Editing a minibinder against chromophore lyase CpcS/CpeS

The target is chromophore lyase CpcS/CpeS from Nostocaceae: MTNVVSQLEASLIKTFLQESEGNWSSERRYYALPNGKVKEIKKTVAMRFLDQGSPELTELAQLHELDEDAVMTCGSYVEWNNVDITTGEEGSKRWTVLGSLGTTMYFGRNFPVPKLVVAEYYFRDPKTIYLWTEENGALFEEELRFVGKNYRTRQTVISRGGVQQMIAQYMEKLIA

The starting binder is: MKSFEEVFKEAKEKGIEVGKANGNDEEKVSNAIIEVLYEAFPYFTMPAIEVMRVAVYLEYEEEMEKEQ

Modelled complex:
């Protein structure tokens, strides 16, 4: 039973990350509470699927000091940059690697600080992933949902003591 | 342990310091803000840090407008 549940989650995350591969236009609206200001930001996001056994996932597991038998089943290499809404010019590229093991997503970062990050996740349905983490009295929650093959919606909420502090809403479209 | 408000204040102050030193370069200010936020939330994902960075950056912009 436990092994069957783990294999189901591994299949769902693998399919989700495979469907995420490509270049995405990400239009984002941020709501900063309590002052109520709204900011619109556009980014380009490139995602490349990483299968089990890839060098990037092996390195990520070593960075997290995971046991030898804790093999990440899949992941993604993610690049992104800001896009000037007026001119269309792209800013500096940033990148990370993420990898899945069980219901935990592991992240490696080299910008601006090389910090190691984890988040818990589960699937609300085969097309909708929910991620969460909690630290220093703040709760981060994120939901990503495919709408067909070419669109994703994403919502990010940060709260403290059950009170929402910041909200971001994203519309993402596959370019290639 | 610093409060959420203290962290945001420090991040804004660092952003102002870097902005004044670098002609309000958005990337340099944003990186400075991110570094303070990551010190306080070392285990948050990049999307979480980015949401907080945007909120702080808006306060930075407001502060710099007052100084004109």
């Amino acid at each position: 039973m436990t092994n069957v549940v783990s294999q189901l989650e591994a299949s769902l995350i693998k399919t989700f990350l495979q469907e995420s591969e490509g270049n995405w236009s990400s239009e984002r609206r941020y709501y900063a509470l309590p002052n109520g200001k709204v900011k619109e930001i556009k980014k380009t996001v490139a995602m490349r699927f990483l299968d089990q056994g890839s060098p990037e996932l092996t390195e990520l597991a070593q960075l997290h000091e995971l046991d030898e038998d804790a093999v990440m089943t899949c992941g993604s290499y993610v690049e992104w940059n800001n896009v000037d809404i007026t001119t269309g010019e792209e800013g500096s590229k940033r990148w990370t690697v993420l990898g899945s093991l069980g219901t935990t997503m592991y992240f490696g970062r080299n910008f601006p600080v090389p910090k190691l990050v984890v988040a818990e996740y589960y699937f609300r349905d085969p097309k909708t992933i929910y991620l969460w983490t909690e630290e220093n009295g703040a709760l981060f929650e994120e939901e990503l949902r495919f709408v067909g093959k070419n669109y994703r919606t994403r919502q990010t909420v940060i709260s403290r003591g059950g009170v929402q502090q910041m909200i971001a809403q994203y519309m993402e479209k596959l370019i290639a | 342990m610093k409060s959420f408000e203290e962290v945001f204040k420090e991040a804004k102050e660092k952003g102002i310091e870097v902005g004044k030193a670098n002609g309000n370069d958005e990337e340099k200010v944003s990186n400075a803000i991110i570094e303070v936020l990551y010190e306080a939330f070392p285990y948050f994902t990049m999307p979480a840090i980015e949401v907080m960075r945007v909120a702080v950056y808006l306060e930075y912009e407001e502060e710099m407008e007052k100084e004109q």

All structures and outcomes here are computed predictions, not measurements.

In round 1, what do Glu27Lys and Val54Ile do to the starting binder?

Prediction: Predicted binding is reduced, and the starting design remains the running best. Originally, Glu27 hydrogen-bonds to target Ser92, and Val54 rests against target Tyr30 and Lys39. The variant cannot be placed reliably, so its contacts are unknown.

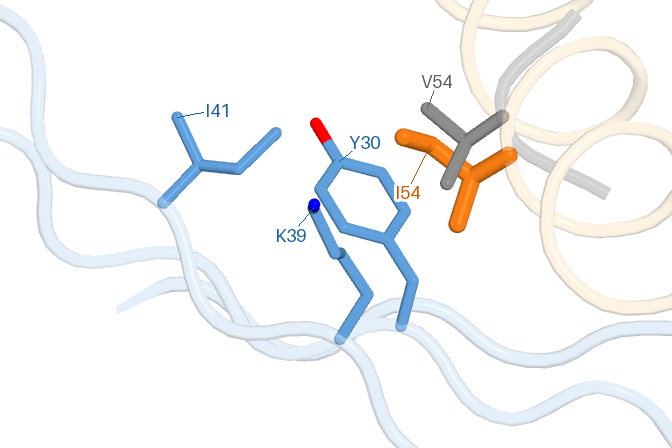
Val54Ile beside target Tyr30, Lys39 and Ile41, with the old side chain gray, the new one orange and target residues blue. In every panel, a dashed line is a polar contact in that particular model; the text follows the consensus of the predictions, so the two can differ.

How does the binder fare with Phe4Asp and Pro42Asn?

Prediction: It underperforms in silico, and both edits are dropped. Phe4 lies against target Ala138, Arg160 and Met166, and Pro42 against target Glu135. Losing the aromatic ring may cost nonpolar packing, but the variant's placement is too uncertain to tell.

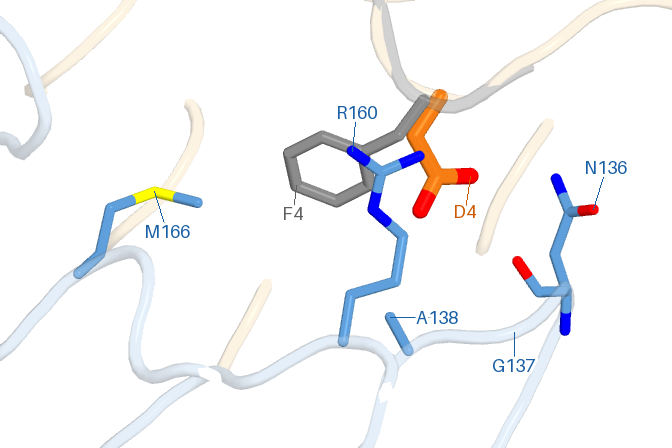
Phe4Asp, overlaid on the earlier pose, near target Ala138, Arg160 and Met166.

What follows from Tyr43Arg and Glu65Lys in round 3?

Prediction: The modelled interface improves, and both edits are kept. In the binder's loop, Arg43 retains tyrosine's packing and backbone hydrogen bond with target Glu135, while position 65 makes no lasting contact either way. A positive charge may suit that glutamate, though no new contact explains the gain.

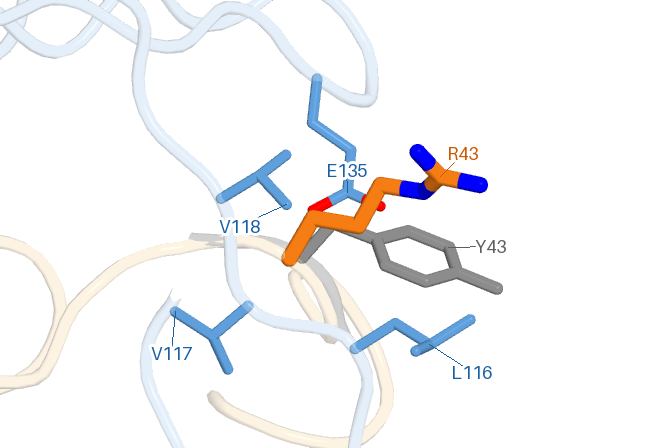
Tyr43Arg near target Val118 and Glu135.

What about Val51Thr and Leu58Met in the binder's third helix?

Prediction: This pair is predicted to bind better and joins the running best. Thr51 preserves valine's packing against target Tyr30, Ile158 and Met166 and adds a hydrogen bond to target Thr156. Its similar shape plus a hydroxyl plausibly suits this partly polar patch. Met58, touching target Lys37 and Lys39 as leucine does, may also contribute.

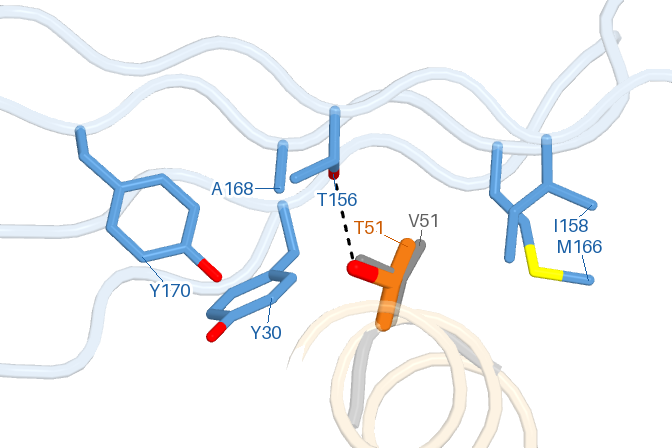
Val51Thr among target Tyr30, Thr156, Ile158 and Met166.

How do Phe44Ile and Glu62Asp compare with the running best?

Prediction: They bring a predicted loss and are discarded. Binder Phe44 spans target Thr133, Glu134, Glu135, Ala138 and Phe140, whereas isoleucine reaches only the last. That lost coverage probably outweighs the salt bridge from Asp62 to target Lys37, which Glu62 only grazes at this stage.

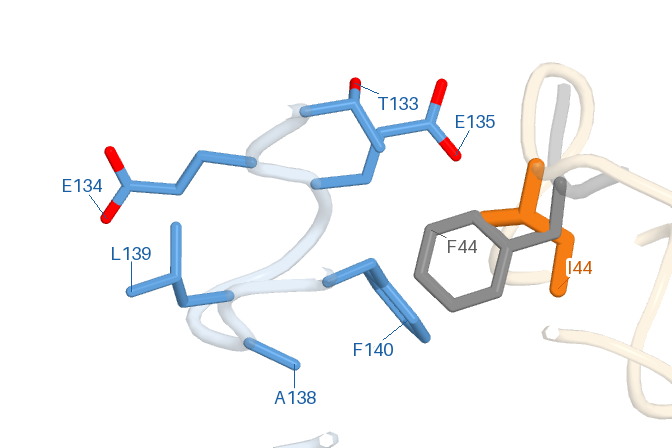
Phe44Ile near target Thr133, Glu135, Ala138 and Phe140.

What happens with Phe44Tyr and Val54Glu in round 6?

Prediction: Predicted binding is greatly reduced, so neither stays. No dependable pose emerges. An added hydroxyl may not fit binder Phe44's site, or a carboxylate may be unwelcome where Val54 meets target Tyr30, Lys39 and Ile41.

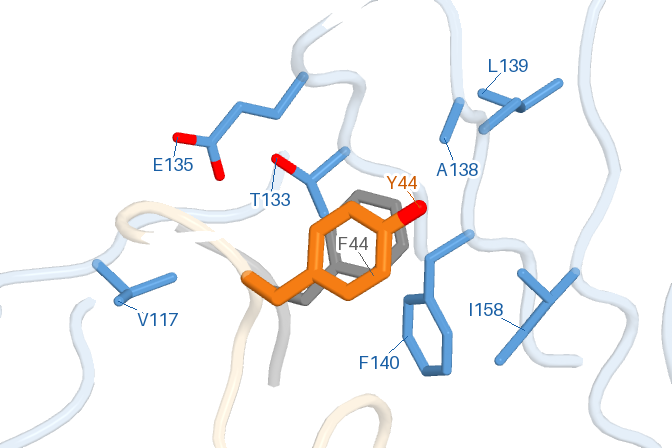
Phe44Tyr near target Thr133, Glu135 and Phe140.

Do Glu27Thr and Asn31Ser, in the binder's second helix, make a difference?

Prediction: The modelled interface deteriorates, and the running best stands. Glu27 hydrogen-bonds to target Asn82 and Ser92 and pairs with target Arg94, while Thr27 merely brushes target Asp84. Ser31 loses asparagine's contact with target Phe111. Both replacements seem too short to reach those partners.

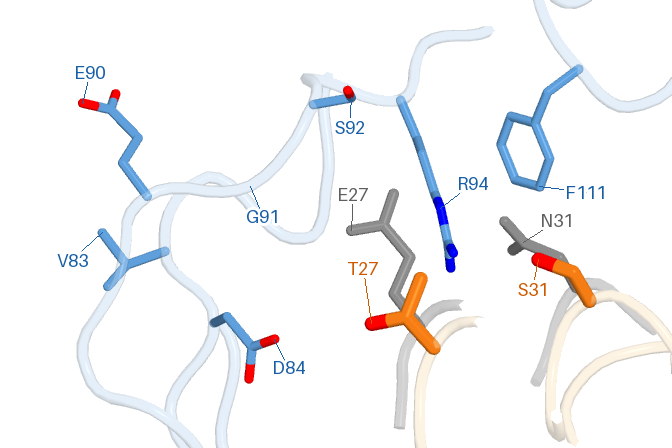
Glu27Thr and Asn31Ser facing target Asp84, Ser92, Arg94 and Phe111.

What comes of Thr45Asn and Pro47Thr in round 8?

Prediction: They give a predicted gain and are carried forward. Binder position 45 stays against target Phe107, and Thr47 settles onto target Phe140, which proline only skims. Binder Arg43 also gains a hydrogen bond between its backbone and that of target Val118, suggesting that the loop seats itself better.

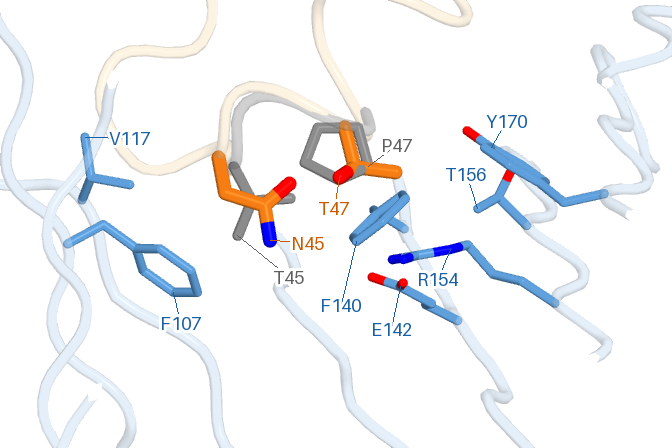
Pro47Thr and Thr45Asn near target Phe107, Phe140 and Glu142.

How does the binder respond to Arg43Val and Val54Leu?

Prediction: It is predicted to bind far worse, and both edits are rejected. Arg43 engages target Val118 and Glu135, and Val54 meets target Tyr30, Lys39 and Ile41. Valine's branching might distort the loop, or leucine might crowd its site, but there is no trustworthy pose to check.

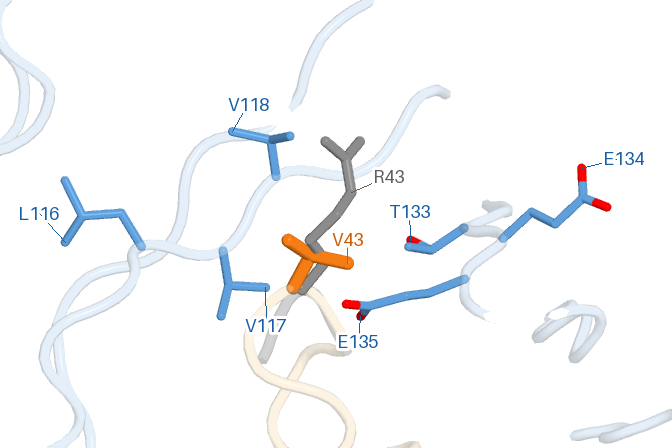
Arg43Val beside target Val118 and Glu135.

What do Tyr38Asp and Asn45Trp bring in round 10?

Prediction: Predicted binding is essentially unchanged, and neither is adopted. Binder Asp38 trades tyrosine's packing against target Arg109 for salt bridges to that residue and target Lys115. Trp45 extends beyond target Phe107 across a broad patch including Val117, Leu131 and Phe140, and hydrogen-bonds to target Glu142. Losses elsewhere, including Arg43's backbone bond to target Val118, may offset these additions.

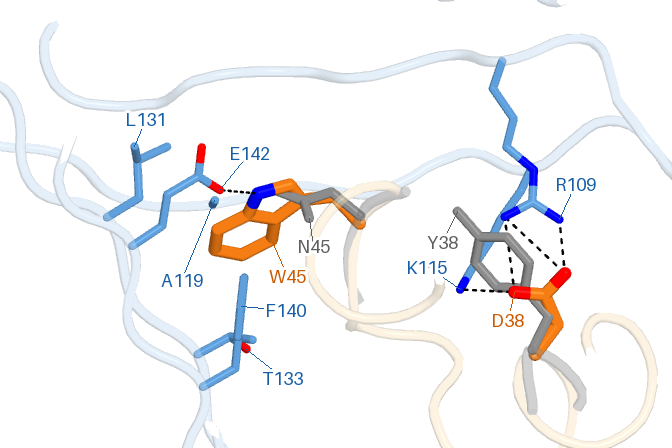
Asn45Trp and Tyr38Asp with target Arg109, Lys115, Leu131, Phe140 and Glu142.

What is the effect of Ala40Gly and Ala55Val?

Prediction: The variant outperforms the running best in silico and replaces it. Binder Gly40 forms a backbone hydrogen bond to target Asn136, which alanine hardly contacts. Val55 keeps target Met166 and also reaches target Ala32. Greater backbone freedom, fuller nonpolar packing or both could be responsible.

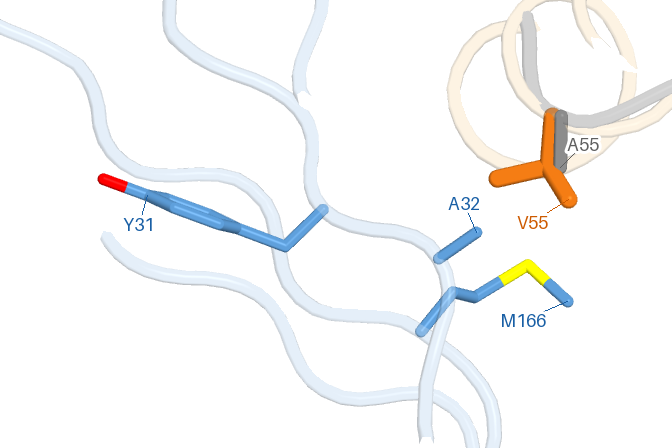
Ala55Val near target Tyr31, Ala32 and Met166.

Where do Arg43Tyr and Val55Ser lead in round 12?

Prediction: The result is a predicted loss, so both are set aside. Binder Tyr43 still engages target Glu135 but lacks the backbone bond to target Val118. The smaller, polar Ser55 holds target Met166 but loses target Ala32. Either missing contact could matter.

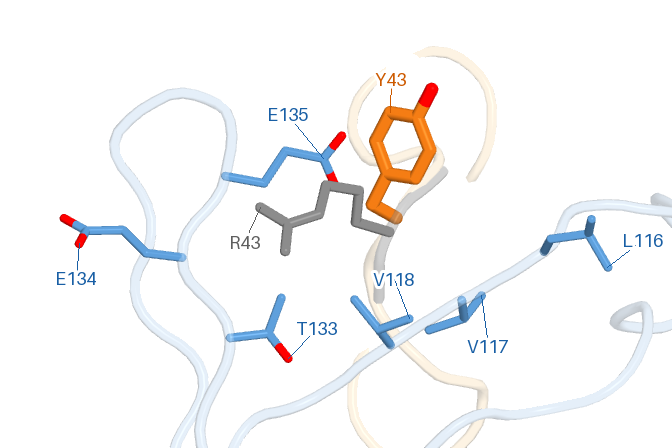
Arg43Tyr beside target Val118 and Glu135.

What if the binder takes Phe4Glu and Glu27Gln?

Prediction: The modelled interface deteriorates sharply, and neither edit survives. Glu4 gives up phenylalanine's contact with target Ala138 and forms a salt bridge to target Arg160, while binder Glu5 loses its own, so one charge pair apparently just displaces another. Gln27 also loses glutamate's hydrogen bonds to target Ser92.

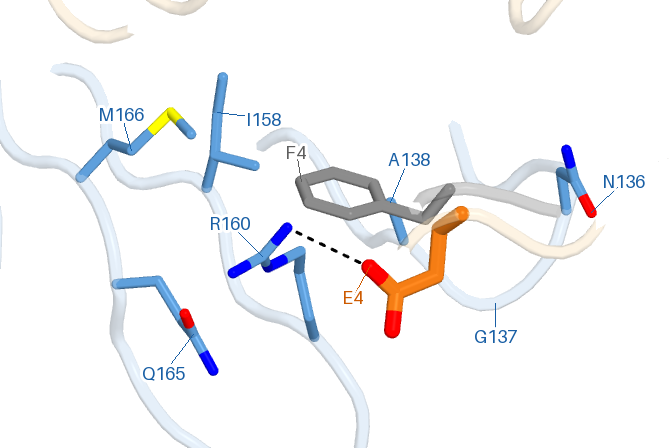
Phe4Glu near target Gly137, Ala138 and Arg160.

How do the loop edits Pro42Asp and Arg43Asp perform in round 14?

Prediction: A large predicted loss leaves the running best in place. Binder Pro42 and Arg43 both lie against target Glu135. The aspartates make backbone hydrogen bonds to it but bring two negative charges close, probably causing repulsion. The backbone bonds to target Arg109 and Val118 disappear too.

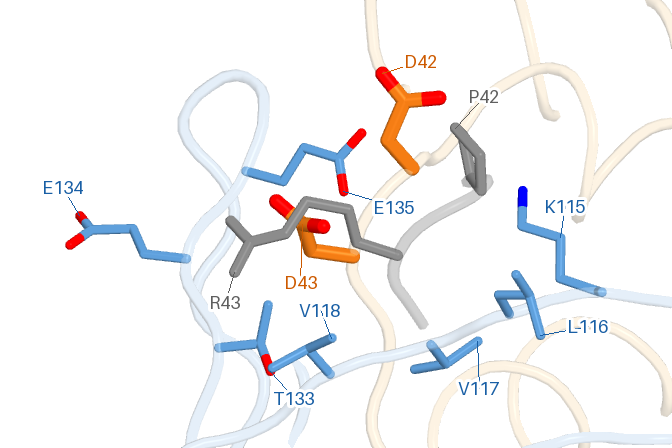
Arg43Asp and Pro42Asp near target Lys115, Val118 and Glu135.

And what of Ser3Asn with Glu62Arg?

Prediction: This variant is predicted to bind worse and is not kept. Binder position 3 only brushes target Asn136 either way. The likelier cause is Arg62, which replaces a salt bridge to target Lys37 with two neighboring positive charges.

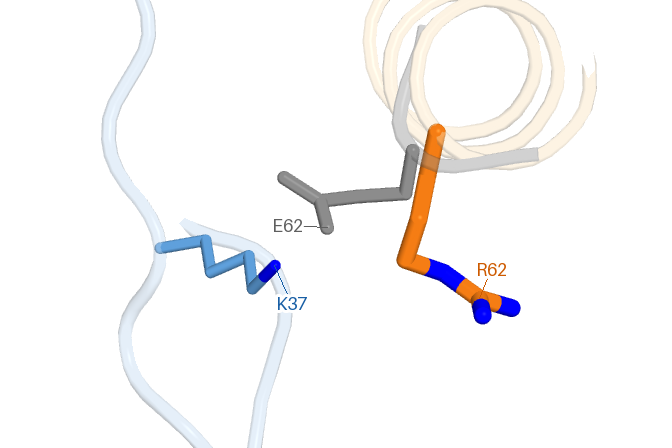
Glu62Arg beside target Lys37.

What changes with Phe8Leu and Tyr38Ala in round 16?

Prediction: Predicted binding is improved, and both edits enter the running best. Binder Leu8 maintains contact with target Met166, while Ala38 touches target Pro112 instead of tyrosine's partners, target Arg109 and Phe111. Binder Phe4 gains target Ile158. Smaller side chains may let the helices settle, though the contacts do not clearly explain the gain.

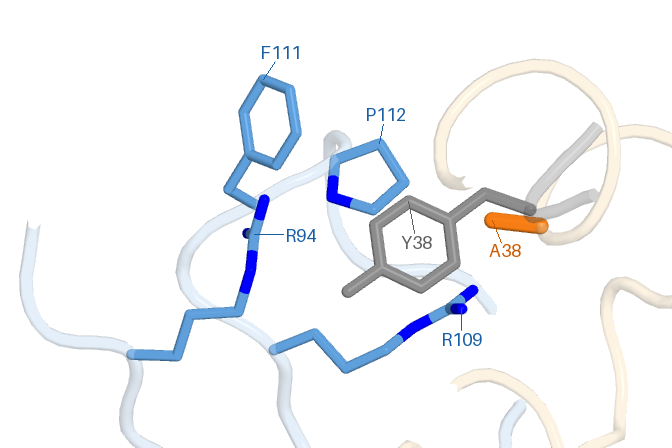
Tyr38Ala near target Arg109, Phe111 and Pro112.

How does the binder do with Glu5Arg and Glu50Leu?

Prediction: It underperforms in silico, and both edits are dropped. Arg5 still touches target Arg160, but glutamate's salt bridge gives way to probable repulsion. Leu50 loses faint contacts with target Arg28, Tyr30 and Lys43, and neighboring binder Thr51 loses its hydrogen bond to target Thr156.

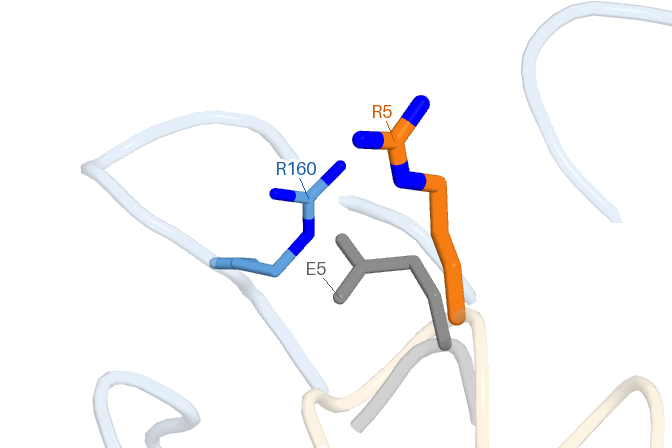
Glu5Arg beside target Arg160.

Which design comes out best overall? It is the one from round 16: MKSFEEVLKEAKEKGIEVGKANGNDEEKVSNAIIEVLAEGFPRFNMTAIETMRVVVYMEYEEEMKKEQ

It carries Phe8Leu, Tyr38Ala, Ala40Gly, Tyr43Arg, Thr45Asn, Pro47Thr, Val51Thr, Ala55Val, Leu58Met and Glu65Lys. Its interface is modelled with confidence, and it is predicted to bind far better than the starting binder.

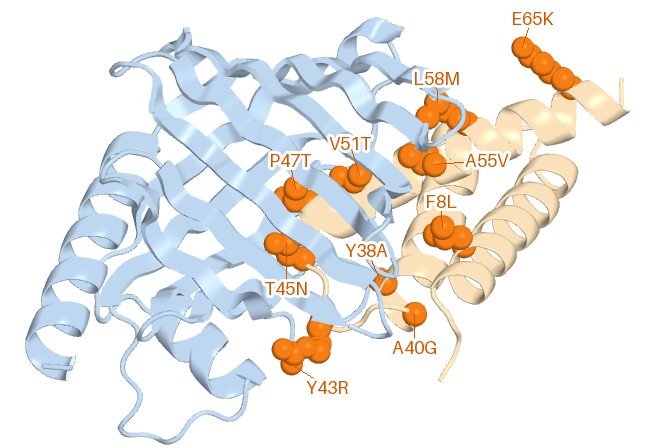
The final complex, with the target pale blue, the binder pale orange and side chains that differ from the start as orange spheres.

What does this target want from a binder?

Because the edits come in pairs, preferences at single positions are inferences. In the binder's loop, the predictions favor Arg43 against target Glu135 with its backbone bonded to target Val118, and Phe44 spread across the patch around target Phe140. Along the third helix they favor compact, branched side chains: Thr47 on target Phe140, Thr51 bonded to target Thr156, Val54 on target Tyr30, and Val55 on target Ala32 and Met166. Around this core they favor aromatic Phe4 near target Ala138, and glutamates at binder positions 5, 27 and 62, facing target Arg160, Ser92 and Lys37 respectively.

The predictions disfavor acidic residues beside target Glu135 or in place of binder Phe4, arginines facing target Lys37 or Arg160, and the replacements tried for binder Glu27, Phe44 and Val54. Bulk alone earns no assured predicted gain, and the favored design has only alanine at position 38 and asparagine at 45.